Engineer: What is the target, and where is its site?

Analyst: It is a bacterial transposase, possibly just one domain. The site is a helical surface with adjoining loops. All structures and binding effects here are computed predictions, not measurements.

Engineer: The target sequence is: MKKDHLTLTENDRTTLEGLLAKGTLAVKTFKRATALLELDRGKTLRAVAETLDVTYTTVAAWRNGYRTKGLDCLYDAPRSGRPIVIDGAQRAKVTALACSDAPEGHDRWTLRLLAEKVVEAGFCETISHTMVGTILKKTS

The starting antibody Fv is: VH: QVQLKESGPGILQPSQTLSLTCSFSGFPLSTSHVVVSWIRQPSGKGLEWLAHILSEEDIGYNPSLKSRLKISKDTSNNQVFLKITSVDTADTATYYCVQDLRGYWGQGTSVTVSS VL: DIVLTQSPGSLAVSLGQRATISCRASESLYGYRRNWLHWYQQKPGQPPKLLIYRASNRASGIPDRFSGSGSRTDFTLTINPVEADDVATYYCQQVGRSPDTFGAGTKLEIK

Numbering is sequential along each chain. Binder residues carry VH or VL, and unmarked residues are the target's. After VH D100L, VH R102S and VL G96V together, does binding go down?

Analyst: Yes, it is predicted to drop, and no reliable pose emerges. In the starting design, VH D100 forms a salt bridge with K22, VH R102 hydrogen-bonds to N11, and VL G96 bonds to K22 backbone to backbone. Losing those polar interactions could explain it, but no single substitution can be blamed.

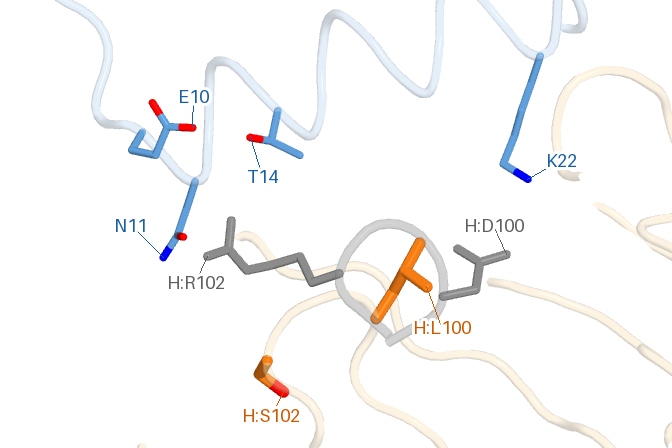
VH D100L and VH R102S are laid onto the earlier pose near target E10, N11, T14 and K22, with old side chains gray, new ones orange and target residues blue. These views use one predicted model apiece and draw its polar contacts as dashes; only those that persist from model to model count as bonds in the text.

Engineer: How is binding affected by VH S55G, VL R54S and VL G96A?

Analyst: Very negatively, in the prediction, leaving the pose uncertain. Beforehand, VH S55 rests against Y75 and VL R54 grazes E10 and T14. This variant also replaces VL G96, so glycine's backbone freedom may matter beside K22, though that substitution is never tested alone.

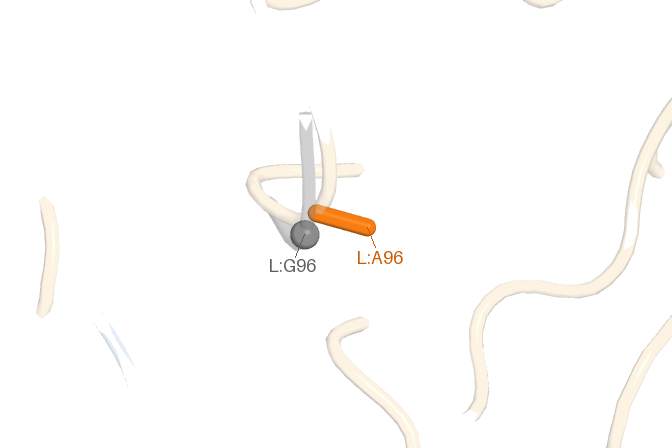
VL G96A is shown, with no target residue close enough to draw.

Engineer: Does VL R34K reduce binding?

Analyst: No, it increases predicted binding, and this becomes the working design. In CDR-L1, the arginine pairs with E10 and E17. Lysine keeps the E17 salt bridge and lies against T14, perhaps fitting better with its slimmer tip. The contacts don't fully explain the gain, since the E10 bridge and VH H33's hydrogen bond to D72 disappear.

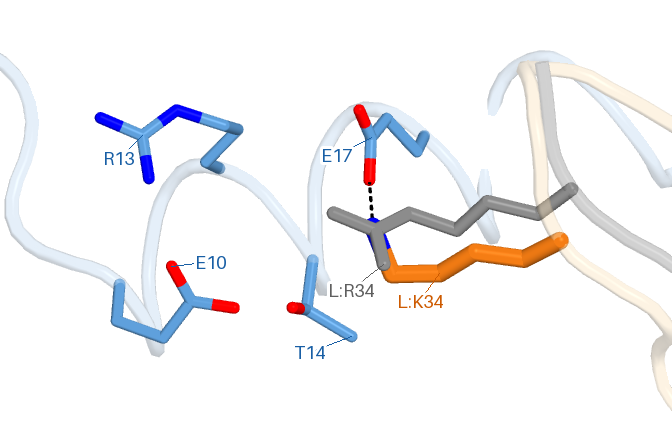
VL R34K is shown with target E10, R13, T14 and E17.

Engineer: If the working design acquires VH D100Q, which way does binding move?

Analyst: Sharply downward, most likely, with no dependable pose. Glutamine can hydrogen-bond but lacks the charge for this CDR-H3 aspartate's salt bridge to K22. That suggests polarity alone is not enough here.

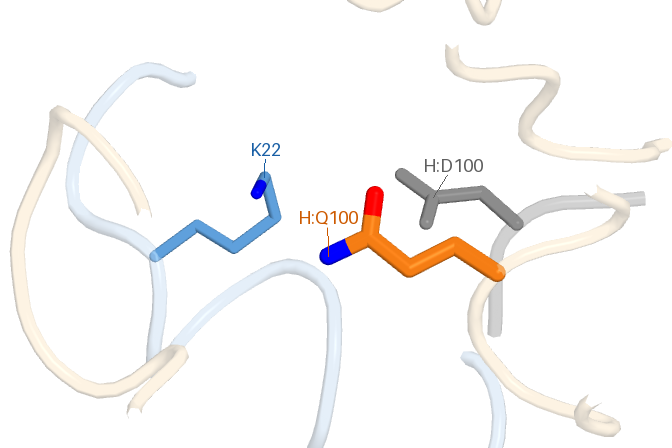
VH D100Q is shown with target K22.

Engineer: Could VL V95Q cost the binder some grip?

Analyst: No, the predicted grip stays about the same, so valine stays. In CDR-L3, its backbone hydrogen bond to K22 gives way to glutamine lying against K22. VH H52 gains a hydrogen bond to K22 and VH S55 one to Y75, while VL R54 leaves T14. These shifts seem to cancel.

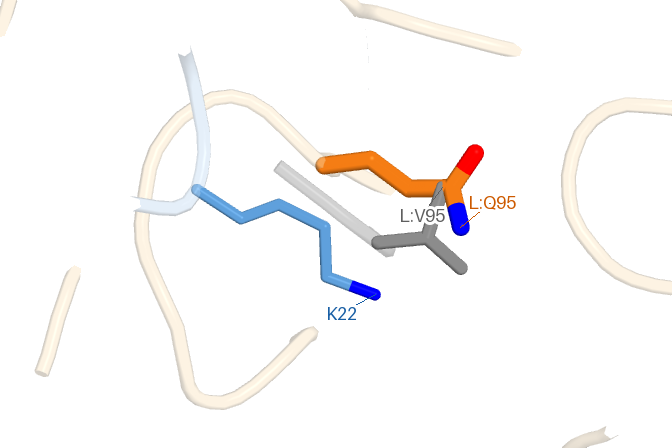
VL V95Q is shown with target K22.

Engineer: Tell me if VL W36T, VL R54S and VL D100I compromise binding.

Analyst: Yes, modelled binding is badly compromised, and the pose shifts. The framework tryptophan VL W36 covers T14, E17, G18 and A21, whereas threonine reaches only A21. VL position 54 loses T14, and VL position 100 trades its K22 salt bridge for contact with T24. VL K34 also loses E17. The lost aromatic surface and charge pairs may all contribute.

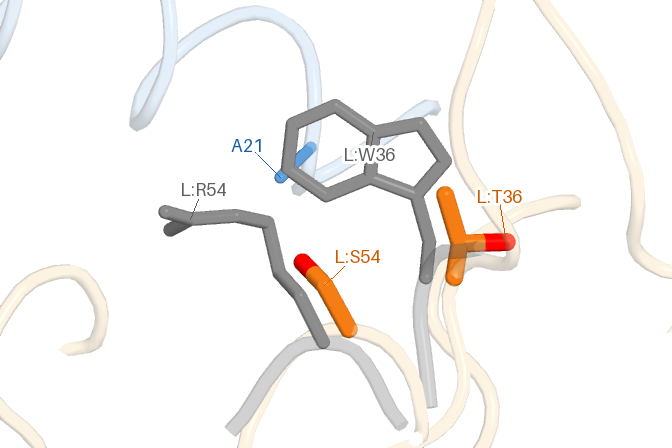
VL W36T and VL R54S are shown near target A21, with the old binder laid onto the new pose.

Engineer: After VH L54R, does binding go down?

Analyst: Yes, steeply in the prediction, and no convincing pose remains. This CDR-H2 leucine sits against L19. Arginine would bring a charge to a hydrophobic patch, where shedding its water is probably costly.

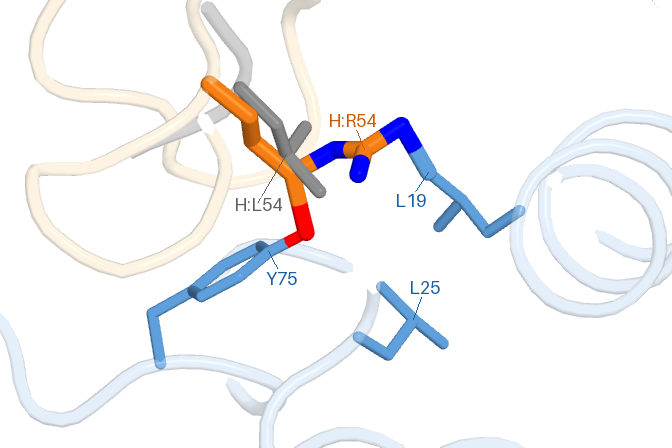
VH L54R is shown with target L19, L25 and Y75.

Engineer: How is binding affected by VL D100R?

Analyst: Negatively, according to the prediction. The CDR-L3 aspartate pairs with K22, while arginine finds no stable partner, plausibly because the lysine repels it. The binder shifts, gaining hydrogen bonds to D12, T15 and D72 but losing VH D58's hold on L25 and A26.

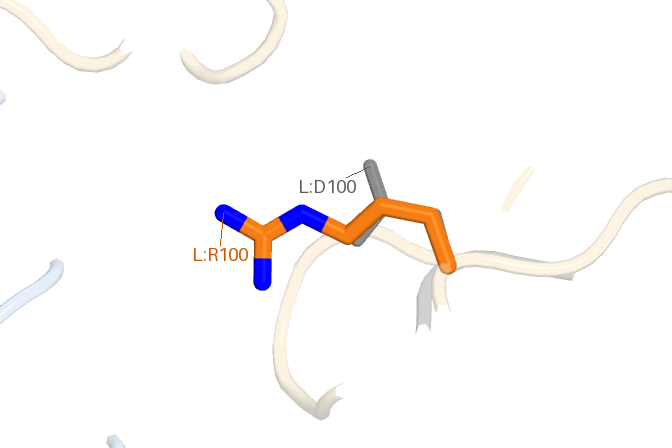
VL D100R is shown with the old binder laid onto the new pose and no target residue close enough to draw.

Engineer: Do VH V35S, VL R33L and VL V95W reduce binding?

Analyst: Yes, they greatly reduce predicted binding, and the pose is unresolved. Beforehand, VH V35 brushes L19, VL R33 sits near the like-charged R41, and VL V95's backbone bonds to K22. Tryptophan might crowd K22, or serine might suit L19 poorly, but their effects can't be separated.

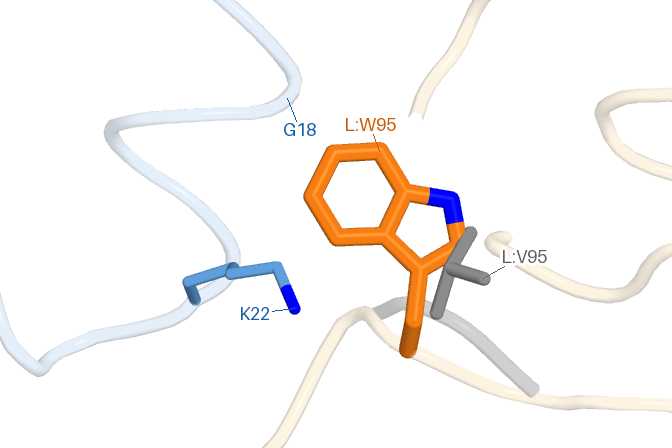
VL V95W is shown with target G18 and K22.

Engineer: If the working design acquires VH L54F, which way does binding move?

Analyst: Upward, most likely, and it is carried forward. Leucine contacts L19, while phenylalanine reaches T15, L19, L74 and Y75. Nearby, VH H33 and VH S55 gain hydrogen bonds to D72 and Y75. Taken with the arginine result, this suggests the patch rewards a broad nonpolar side chain.

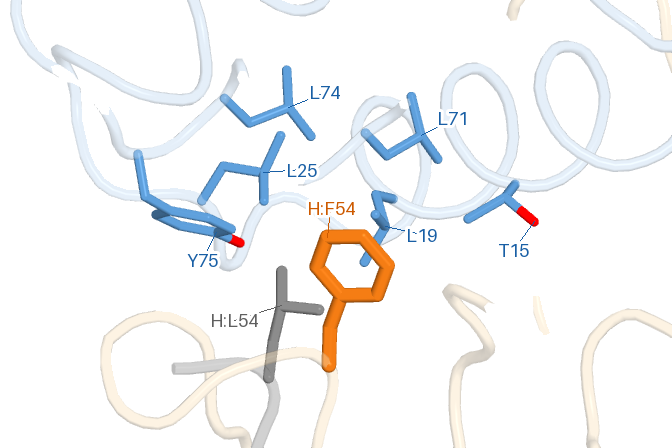
VH L54F is shown with target T15, L19, L25, L71, L74 and Y75.

Engineer: Could VH V35L, VL L29V and VL R54Y cost some grip?

Analyst: No, the predicted grip tightens, and all three join the working design. In CDR-H1, leucine keeps valine's L19 contact and extends to K22. In CDR-L2, tyrosine settles against T14, which arginine only grazes. VL position 29 has no lasting target contact either way. Closer packing may explain the gain, although VH F54 loses L74 and the credit can't be divided.

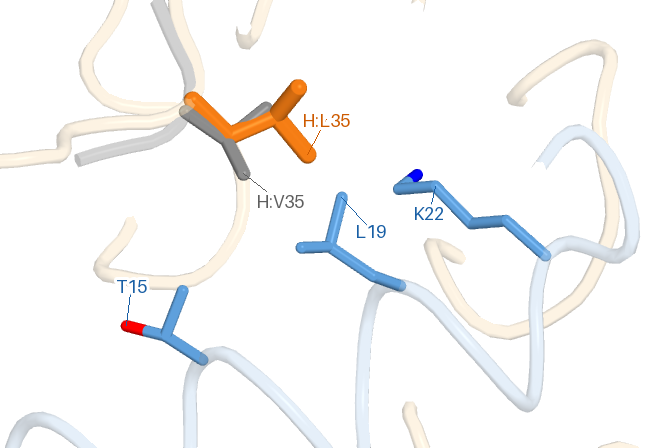
VH V35L is shown with target T15, L19 and K22.

Engineer: Tell me if VH L35D compromises binding.

Analyst: Yes, predicted binding suffers severely. Aspartate still touches L19 but loses K22, despite their opposite charges. The pose shifts, VH L101 leaves T15, and VL V95 loses its bond to K22. A carboxylate against L19 is probably the wrong chemistry.

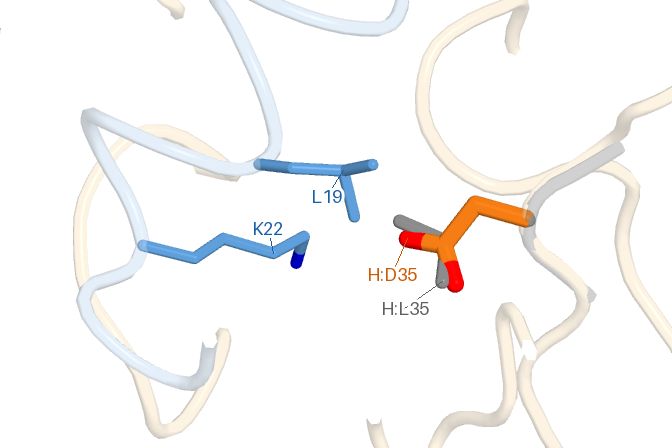
VH L35D is shown with target L19 and K22.

Engineer: After VL R33K, does binding go down?

Analyst: No, it stays roughly level in the prediction, so arginine remains. Lysine no longer sits close to R41, but it keeps the positive charge and finds no steady partner. VH F54 regains L74 and VH L101 touches K22, with no clear benefit.

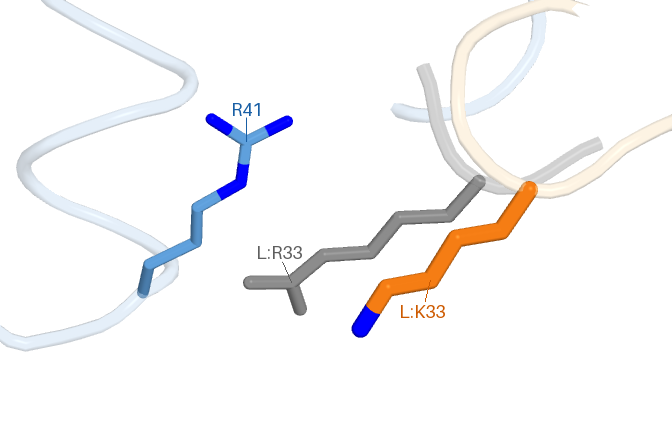
VL R33K is shown with target R41.

Engineer: How is binding affected by VH L35W?

Analyst: The predicted effect is strongly negative. Tryptophan contacts L19 and K22 just as leucine does, but VH H52 loses T24 and VH D58 loses L25. The larger ring probably pushes CDR-H2 away from that target loop.

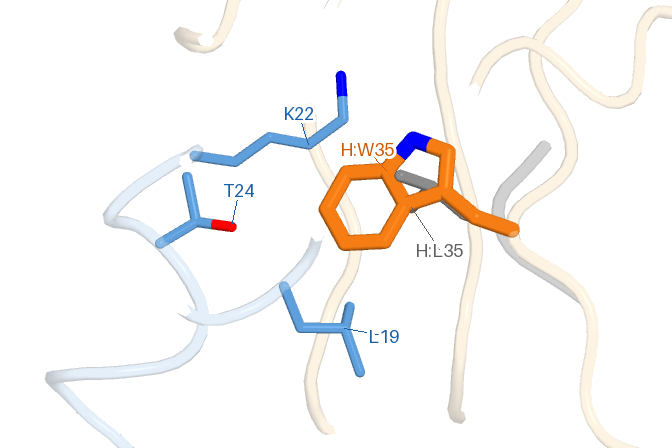
VH L35W is shown with target L19, K22 and T24.

Engineer: Which design is best overall?

Analyst: The one carrying VH V35L and VH L54F with VL L29V, VL R34K and VL R54Y. It is predicted to bind far better than the start, with a confidently modelled interface.

Its sequence is: VH: QVQLKESGPGILQPSQTLSLTCSFSGFPLSTSHVLVSWIRQPSGKGLEWLAHIFSEEDIGYNPSLKSRLKISKDTSNNQVFLKITSVDTADTATYYCVQDLRGYWGQGTSVTVSS VL: DIVLTQSPGSLAVSLGQRATISCRASESVYGYRKNWLHWYQQKPGQPPKLLIYYASNRASGIPDRFSGSGSRTDFTLTINPVEADDVATYYCQQVGRSPDTFGAGTKLEIK

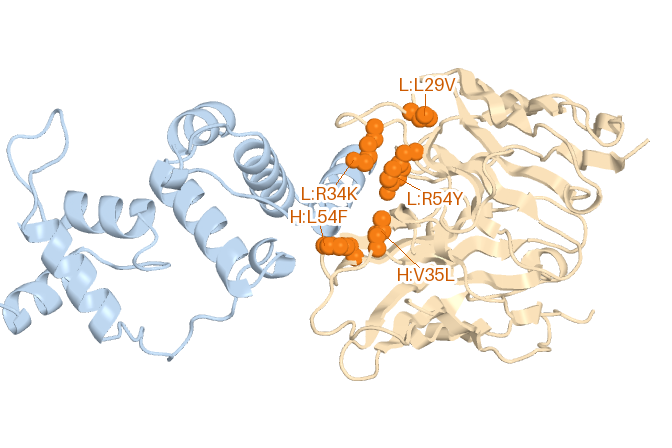
The final complex shows the target in pale blue, the binder in pale orange and side chains that differ from the start as orange spheres.

Engineer: What does this target want from a binder?

Analyst: The predictions favor aspartates at VH 100 and VL 100 to pair with K22, and lysine at VL 34 for E17. Around L19, they favor phenylalanine at VH 54 and a medium-sized hydrophobic residue, leucine, at VH 35. The best design also lays VL W36 and VL Y54 against the helix around T14 and keeps VL G96, though none is tested alone. Avoid neutralizing or reversing the charges facing K22, putting a charge against L19, or overfilling VH 35.